Interviewer: What is the target, and where does the binder sit?

Designer: It is an NADH-dependent FMN reductase from Shouchella. The site is largely helical, with aromatic and aliphatic side chains alongside charged ones.

Interviewer: The target's sequence is: MGKTVFIYGGNSKQSRLIGLWQKASSVFAEYGEKVETIFVHELPGNDLLAANPKSEAVQQAKQKVEQASTIVVFTPIYKASFSGILKTFLDLLPQKACSEKIVLPIAIGGTFGHLLAIDYALKPVLAALGATTILSGVFVLDQDVKQEESGTYVLMEQANERLEQQVRIAQKTAQSAFITN

The starting minibinder, our first incumbent, is: NEELIREARRLGRQIERVVRRYSELFDDDRNMKAEAVRSIVDEAEEFNEDQLRYYIAILRDVLRRFREHVRRMLQ

Structure prediction before any mutation:
């Protein structure tokens, strides 16, 4: 059985990005998969900024990445790129951390042009980490995620369906790779 | 600025023509990228010169990749 890890690159759980995380989590749960999440913003900031290789919290997070066969990366698009805090964590991963793994990038941004940051900013970093199976990814506009009165974030129908579809493709890709060995 | 805006629009039109002419070869992912290109081109007048040069480089790469994709699919 392959394991899936989520890497959450948002600066807070109080953001529209958490809605994408919640939807992806629910899709994995429907198929009996419990997913561990690395919330990068909850890792010790001094260890991330100093690139401290001996950080216990970061080492535990890196171990979750090492043990995973599927990685789902969540990020807002800031300044035409993925988030800086995500990069601080990715920089601490070993050179082949994504080798032989399936990677699904999921991003949220303010304009549709931000979608290209997946290809021109994030995927190059994932490739440098050894990823050979990087799925097309999912981009969601900020305006397609609504915060309800309860504080819960809900995706509008089309964004919800696109995200679900791409998560299912990641699951099927992982299942196919596992069976064929 | 006007020359850079015209170049961005020209690249956007070339990308749209490739997608339109070979529409059966373009999956949902590539169609979404074409829509992102349209979004960038629609905002071209709001970008400063450095932003325009940055996006023009990206648009040129998108066009090159779309043309390569079509070439591979037609072999």
């Amino acid at each position: 059985m392959g394991k899936t890890v989520f890497i959450y690159g948002g600066n807070s759980k109080q953001s529209r990005l958490i809605g994408l995380w919640q939807k992806a989590s629910s899709v994995f749960a429907e198929y009996g998969e419990k997913v561990e999440t690395i919330f990068v913003h909850e890792l010790p900031g001094n260890d991330l900024l100093a690139a401290n290789p001996k950080s216990e919290a970061v080492q535990q997070a890196k171990q979750k990445v090492e043990q995973a066969s599927t990685i789902v990366v969540f990020t807002p698009i800031y300044k035409a790129s993925f988030s800086g805090i995500l990069k601080t964590f990715l920089d601490l991963l070993p050179q082949k951390a994504c080798s032989e793994k399936i990677v699904l990038p999921i991003a949220i941004g303010g304009t549709f042009g931000h979608l290209l940051a997946i290809d021109y900013a994030l995927k190059p970093v994932l490739a440098a980490l050894g990823a050979t199976t990087i799925l097309s990814g999912v981009f969601v506009l900020d305006q397609d995620v609504k915060q309800e009165e309860s504080g819960t974030y809900v995706l509008m129908e089309q964004a919800n369906e696109r995200l679900e579809q791409q998560v299912r493709i990641a699951q099927k890709t992982a299942q196919s790779a596992f069976i064929t060995n | 600025n006007e020359e850079l805006i015209r170049e961005a629009r020209r690249l956007g039109r070339q990308i749209e023509r490739v997608v339109r002419r070979y529409s059966e070869l373009f999956d949902d992912d590539r169609n979404m990228k074409a829509e992102a290109v349209r979004s960038i081109v629609d905002e071209a007048e709001e970008f400063n010169e450095d932003q325009l040069r940055y996006y023009i480089a990206i648009l040129r790469d998108v066009l090159r990749r779309f043309r390569e994709h079509v070439r591979r699919m037609l072999q």

How do they meet?

Designer: The binder has 75 residues, so higher numbers always mean the target. Binder helix 2 lies against target F112, G113, L115 and L116, while helix 3 meets Y120. Every structure and effect on binding here comes from computation, not experiment.

Interviewer: Binder D29 rests against target S136, and E43 grazes T111. Suppose D29→I and E43→F are introduced. What happens to binding?

Designer: It is predicted to weaken sharply. No reliable pose emerges, so contacts cannot explain why.

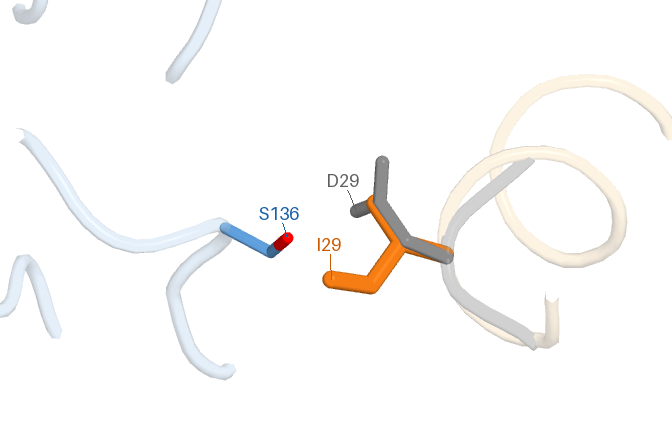
D29→I near target S136, overlaid on the earlier pose, with the old side chain gray, the new orange and target residues blue. Dashes in these pictures mark polar contacts in a single prediction; the text counts only contacts that most of the models share.

Interviewer: K33 touches L116 and salt-bridges D119, S39 meets F112 and hydrogen-bonds to G113's backbone, and I58 contacts Y120. How do K33→I, S39→R and I58→Y affect the favourability of binding?

Designer: Computed favourability drops steeply, and the placement is uncertain. Isoleucine cannot keep the salt bridge, which may contribute.

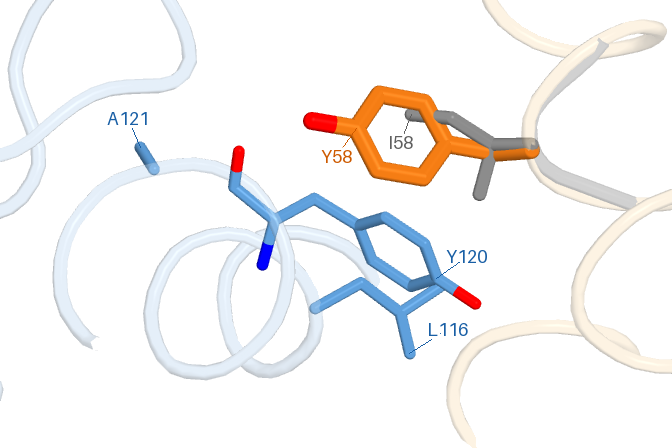
I58→Y overlaid on the earlier pose, near target L116, Y120 and A121.

Interviewer: K33 pairs with D119, A36 touches L116, and D61 hydrogen-bonds to Y120. Do K33→R, A36→L and D61→S strengthen or weaken the complex?

Designer: They weaken it greatly in the model, leaving no dependable arrangement. Leucine may need more room than alanine leaves.

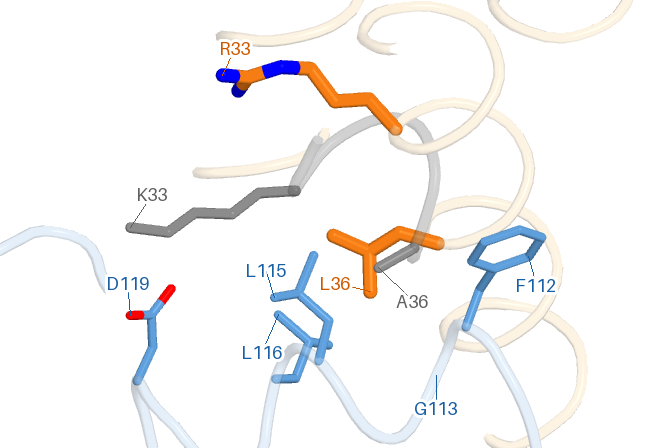
A36→L and K33→R with target F112, L116 and D119.

Interviewer: S39 bonds to G113's backbone, and V62 leans on Y120. Is the mutant with S39→I and V62→I stronger than the incumbent?

Designer: No, it is predicted to be weaker. I62 adds L116 and A36 gains F112, but I39 keeps only F112. The lost hydrogen bond plausibly outweighs the extra packing.

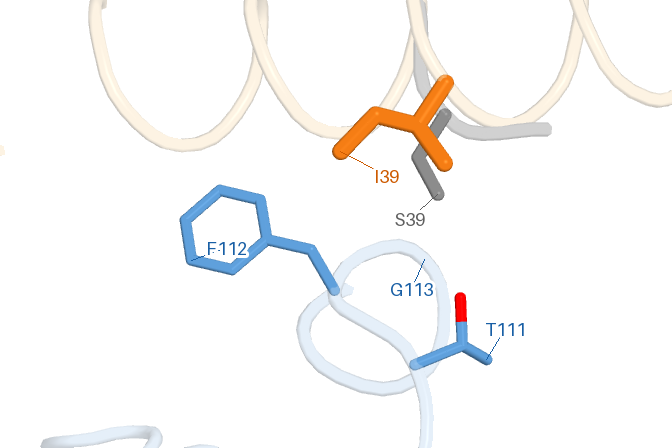
S39→I with target T111, F112 and G113.

Interviewer: E35 lies against F112, and A36 against L116. If the binder carries E35→L and A36→V, does binding get stronger?

Designer: No, it is expected to become far weaker. The pose is unresolved, though branched valine may fit this helical position poorly.

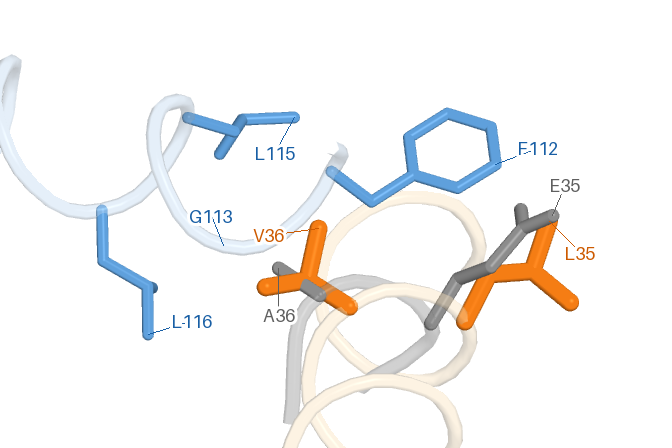
A36→V and E35→L with target F112, G113, L115 and L116.

Interviewer: D29, A36 and V62 touch S136, L116 and Y120 respectively. What happens with D29→H, A36→R and V62→N?

Designer: Predicted binding falls heavily, with no trustworthy pose. A long charged side chain and an amide may suit these hydrophobic contacts badly.

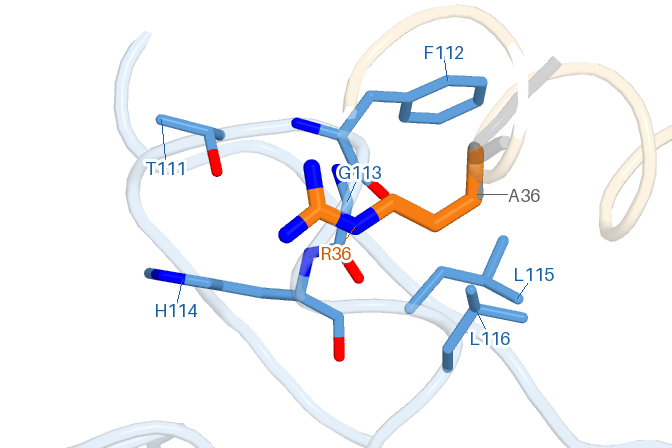
A36→R overlaid on the earlier pose, beside target T111 through L116.

Interviewer: K33 pairs with D119, S39 bonds to G113, and I40 touches G113 and L116. How does favourability respond to K33→M, S39→M and I40→Q?

Designer: It goes down in the model. Q40 keeps both contacts, but M33 only packs against D119, and M39 just brushes F112 and G113. Losing the salt bridge and backbone bond probably outweighs a new D29 hydrogen bond to S136 and extra A36 packing.

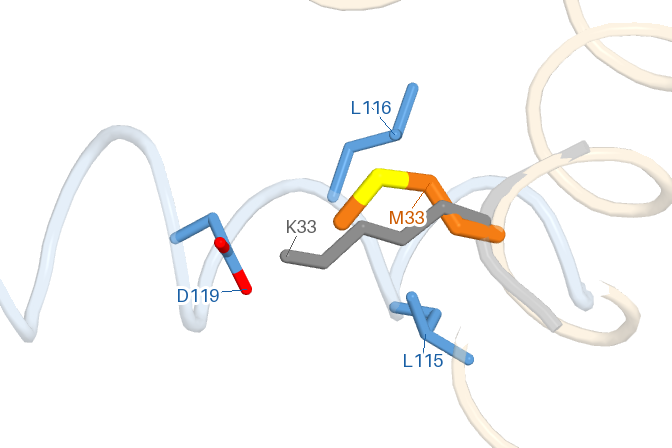
K33→M with target L115, L116 and D119.

Interviewer: A36 meets L116, I58 meets Y120, and R65 skims that tyrosine. Do A36→Q, I58→M and R65→L strengthen or weaken the complex?

Designer: They are predicted to weaken it severely. The binder cannot be placed reliably, so crowding at position 36 is only a guess.

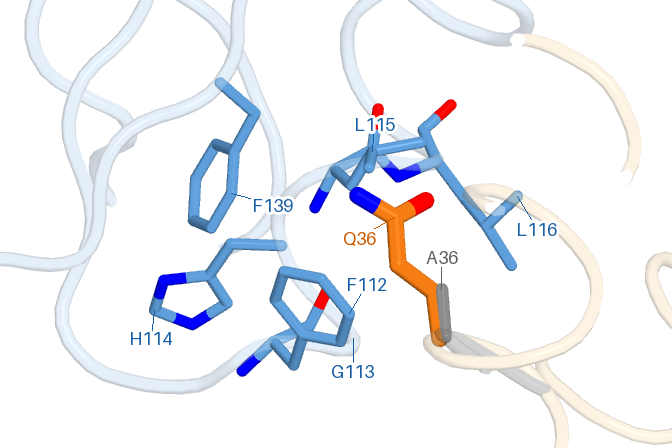
A36→Q overlaid on the earlier pose, near target F112 through L116 and F139.

Interviewer: D29 contacts S136, and Y54 just reaches A80. Does the mutant with D29→W and Y54→H beat the incumbent?

Designer: No, its computed binding is much weaker, without a settled pose. Tryptophan may be too bulky beside S136.

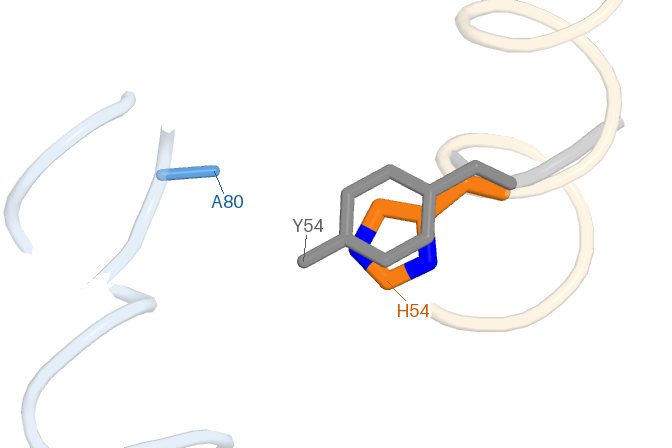
Y54→H overlaid on the earlier pose, near target A80.

Interviewer: A36 touches L116, and D61 bonds to Y120. With A36→V and D61→E, does binding get stronger?

Designer: No, a large loss is predicted, and the geometry is unclear. Even modest enlargement might crowd the helix or misalign the hydrogen bond.

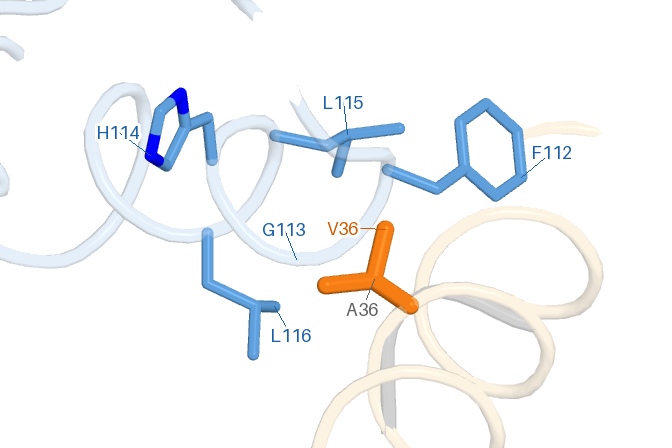
A36→V overlaid on the earlier pose, beside target F112 through L116.

Interviewer: E35 touches F112, A36 touches L116, and I40 spans G113 and L116. Suppose E35→Q, A36→S and I40→M go in?

Designer: Modelled binding weakens greatly. Q35 keeps F112, and S36 hydrogen-bonds to the F112 and G113 backbone while touching L115 and L116. However, M40 loses G113 and K33 loses L116. The new bonds may not repay burying a hydroxyl and disturbing the packing.

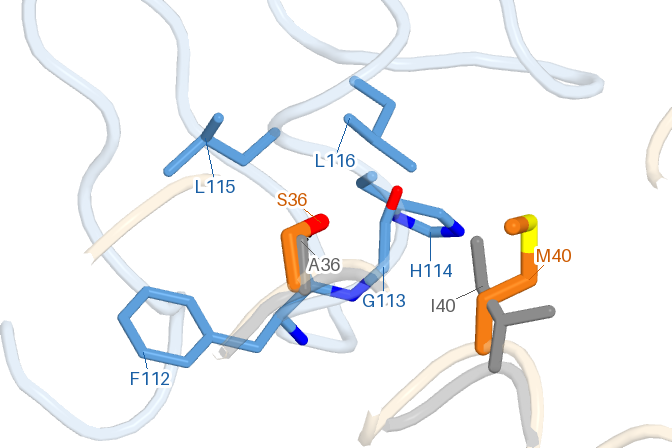
A36→S and I40→M with target F112 through L116.

Interviewer: N31 has no steady partner, while M32 rests on F112 and L115. How do N31→R and M32→R affect favourability?

Designer: It is predicted to go up, and this mutant becomes the incumbent. R32 keeps F112, trades L115 for R162 and hydrogen-bonds to F139's backbone, while A36 gains F112 and L115. That bond may offset the like charge of R162. R31 finds no lasting contact, but the edits' effects cannot be separated.

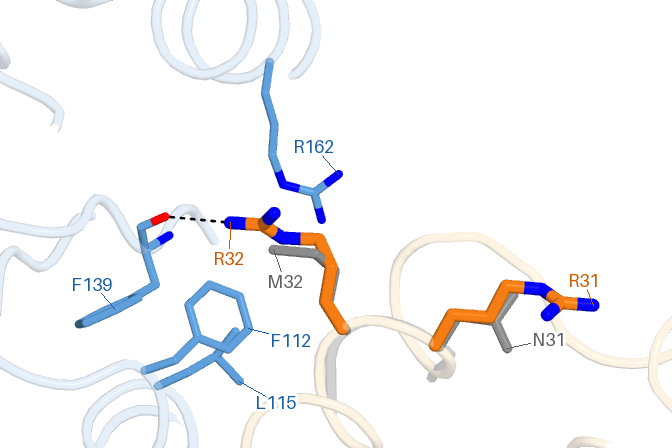
M32→R and N31→R with target F112, L115, F139 and R162.

Interviewer: E43 grazes T111, and I58 sits against Y120. Do E43→Q and I58→K strengthen or weaken this complex?

Designer: They weaken it greatly in the prediction. Both positions keep their partners, so contacts don't explain it. Perhaps a charge suits the tyrosine ring less than isoleucine does.

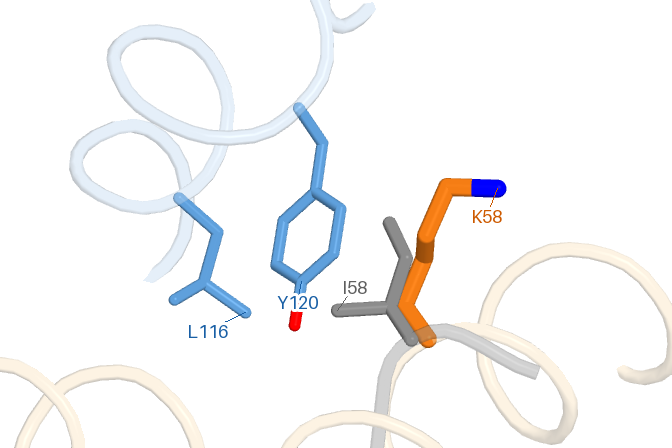
I58→K with target L116 and Y120.

Interviewer: E35 contacts F112, and R65 brushes Y120. Is the mutant with E35→A and R65→Y stronger than the incumbent?

Designer: No, it is modelled as weaker. A35 still touches F112, presumably with less surface, and Y65 has no consistent partner.

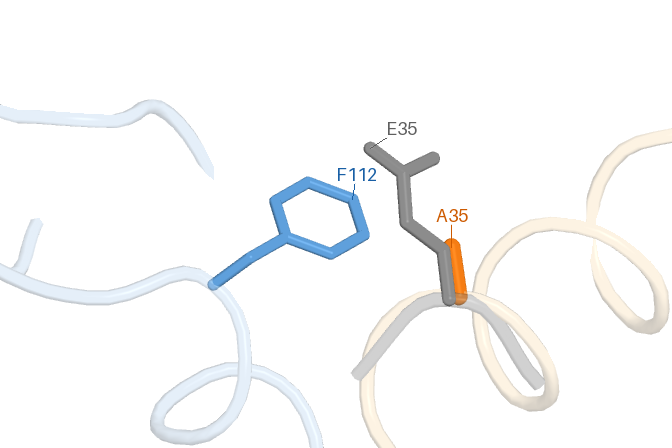
E35→A with target F112.

Interviewer: D28 scarcely reaches R162, while D50 and M73 lack stable target contacts. If the binder carries D28→E, D50→G and M73→A, does binding get stronger?

Designer: Yes, it is predicted to, and all three edits join the incumbent. E28 salt-bridges R162, probably because glutamate reaches further. G50 and A73 remain without steady partners, though they could contribute indirectly.

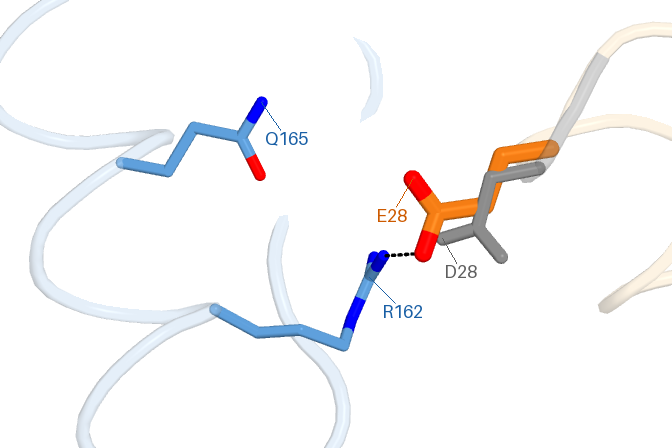
D28→E with target R162 and Q165.

Interviewer: E28 now pairs with R162, I40 touches G113, and I58 touches Y120. What happens with E28→S, I40→V and I58→K?

Designer: Binding is expected to weaken. S28 loses the bridge, V40 only skims G113 and L116, and K33 loses L116, although K58 still meets Y120. The shortened side chains probably lack reach.

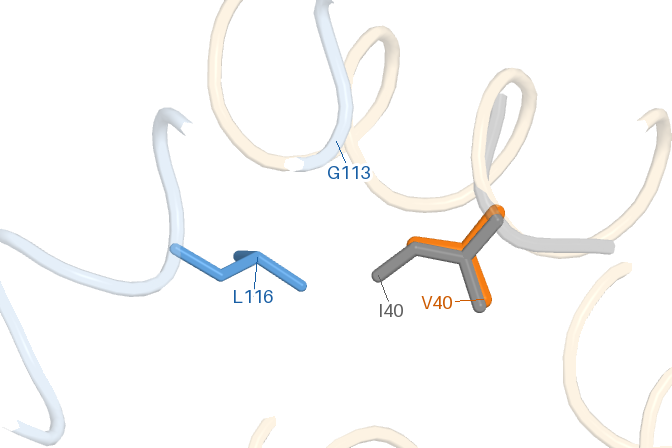
I40→V with target G113 and L116.

Interviewer: E28 bridges to R162, R32 touches F112 and R162 and bonds to F139, and I58 meets Y120. How do E28→K, R32→Y and I58→L affect favourability?

Designer: Computed favourability falls sharply. Y32 keeps those contacts and adds L115, L58 retains Y120, and I40 gains L116, but K28 merely grazes R162 and Q165. Reversing the charge beside R162 is a plausible cause.

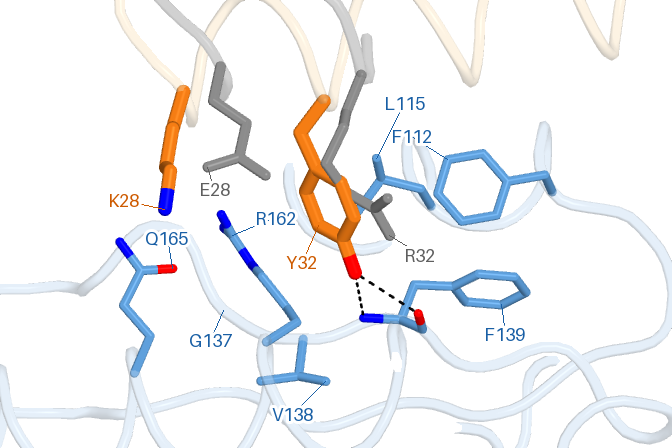
R32→Y and E28→K with target F112, L115, F139, R162 and Q165.

Interviewer: Which design is best overall?

Designer: The one carrying D28→E, N31→R, M32→R, D50→G and M73→A, predicted to bind far better than the start, with a confidently modelled interface.

Its sequence is: NEELIREARRLGRQIERVVRRYSELFDEDRRRKAEAVRSIVDEAEEFNEGQLRYYIAILRDVLRRFREHVRRALQ

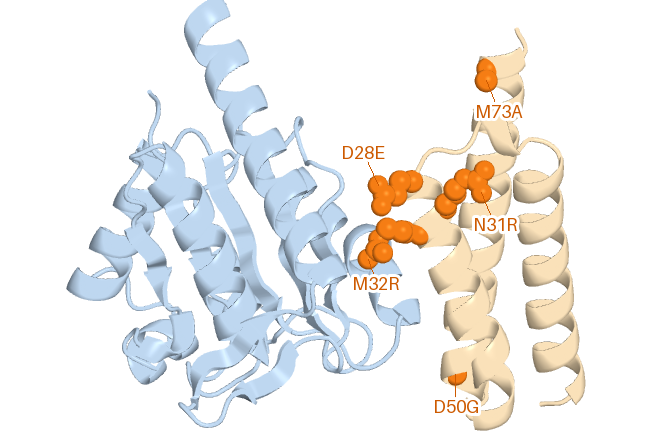
The final complex, with the target pale blue, the binder pale orange and side chains that differ from the start as orange spheres.

Interviewer: What does this target want from a binder?

Designer: Edits always come in groups here, so each position's role is inferred. On binder helix 2, the predictions favor a small alanine at 36 against target F112, G113, L115 and L116, flanked by packing from E35 and I40. Around that, they favor polar side chains of suitable reach: E28 and K33 for salt bridges to R162 and D119, D29 for a hydrogen bond to S136, and R32 and S39 for the backbones of F139 and G113. On helix 3, they favor aliphatic I58 and V62 against target Y120, with D61 hydrogen-bonding to it.

They argue against enlarging position 36, putting lysine at 58, or trading salt bridges and the S39 hydrogen bond for hydrophobic bulk.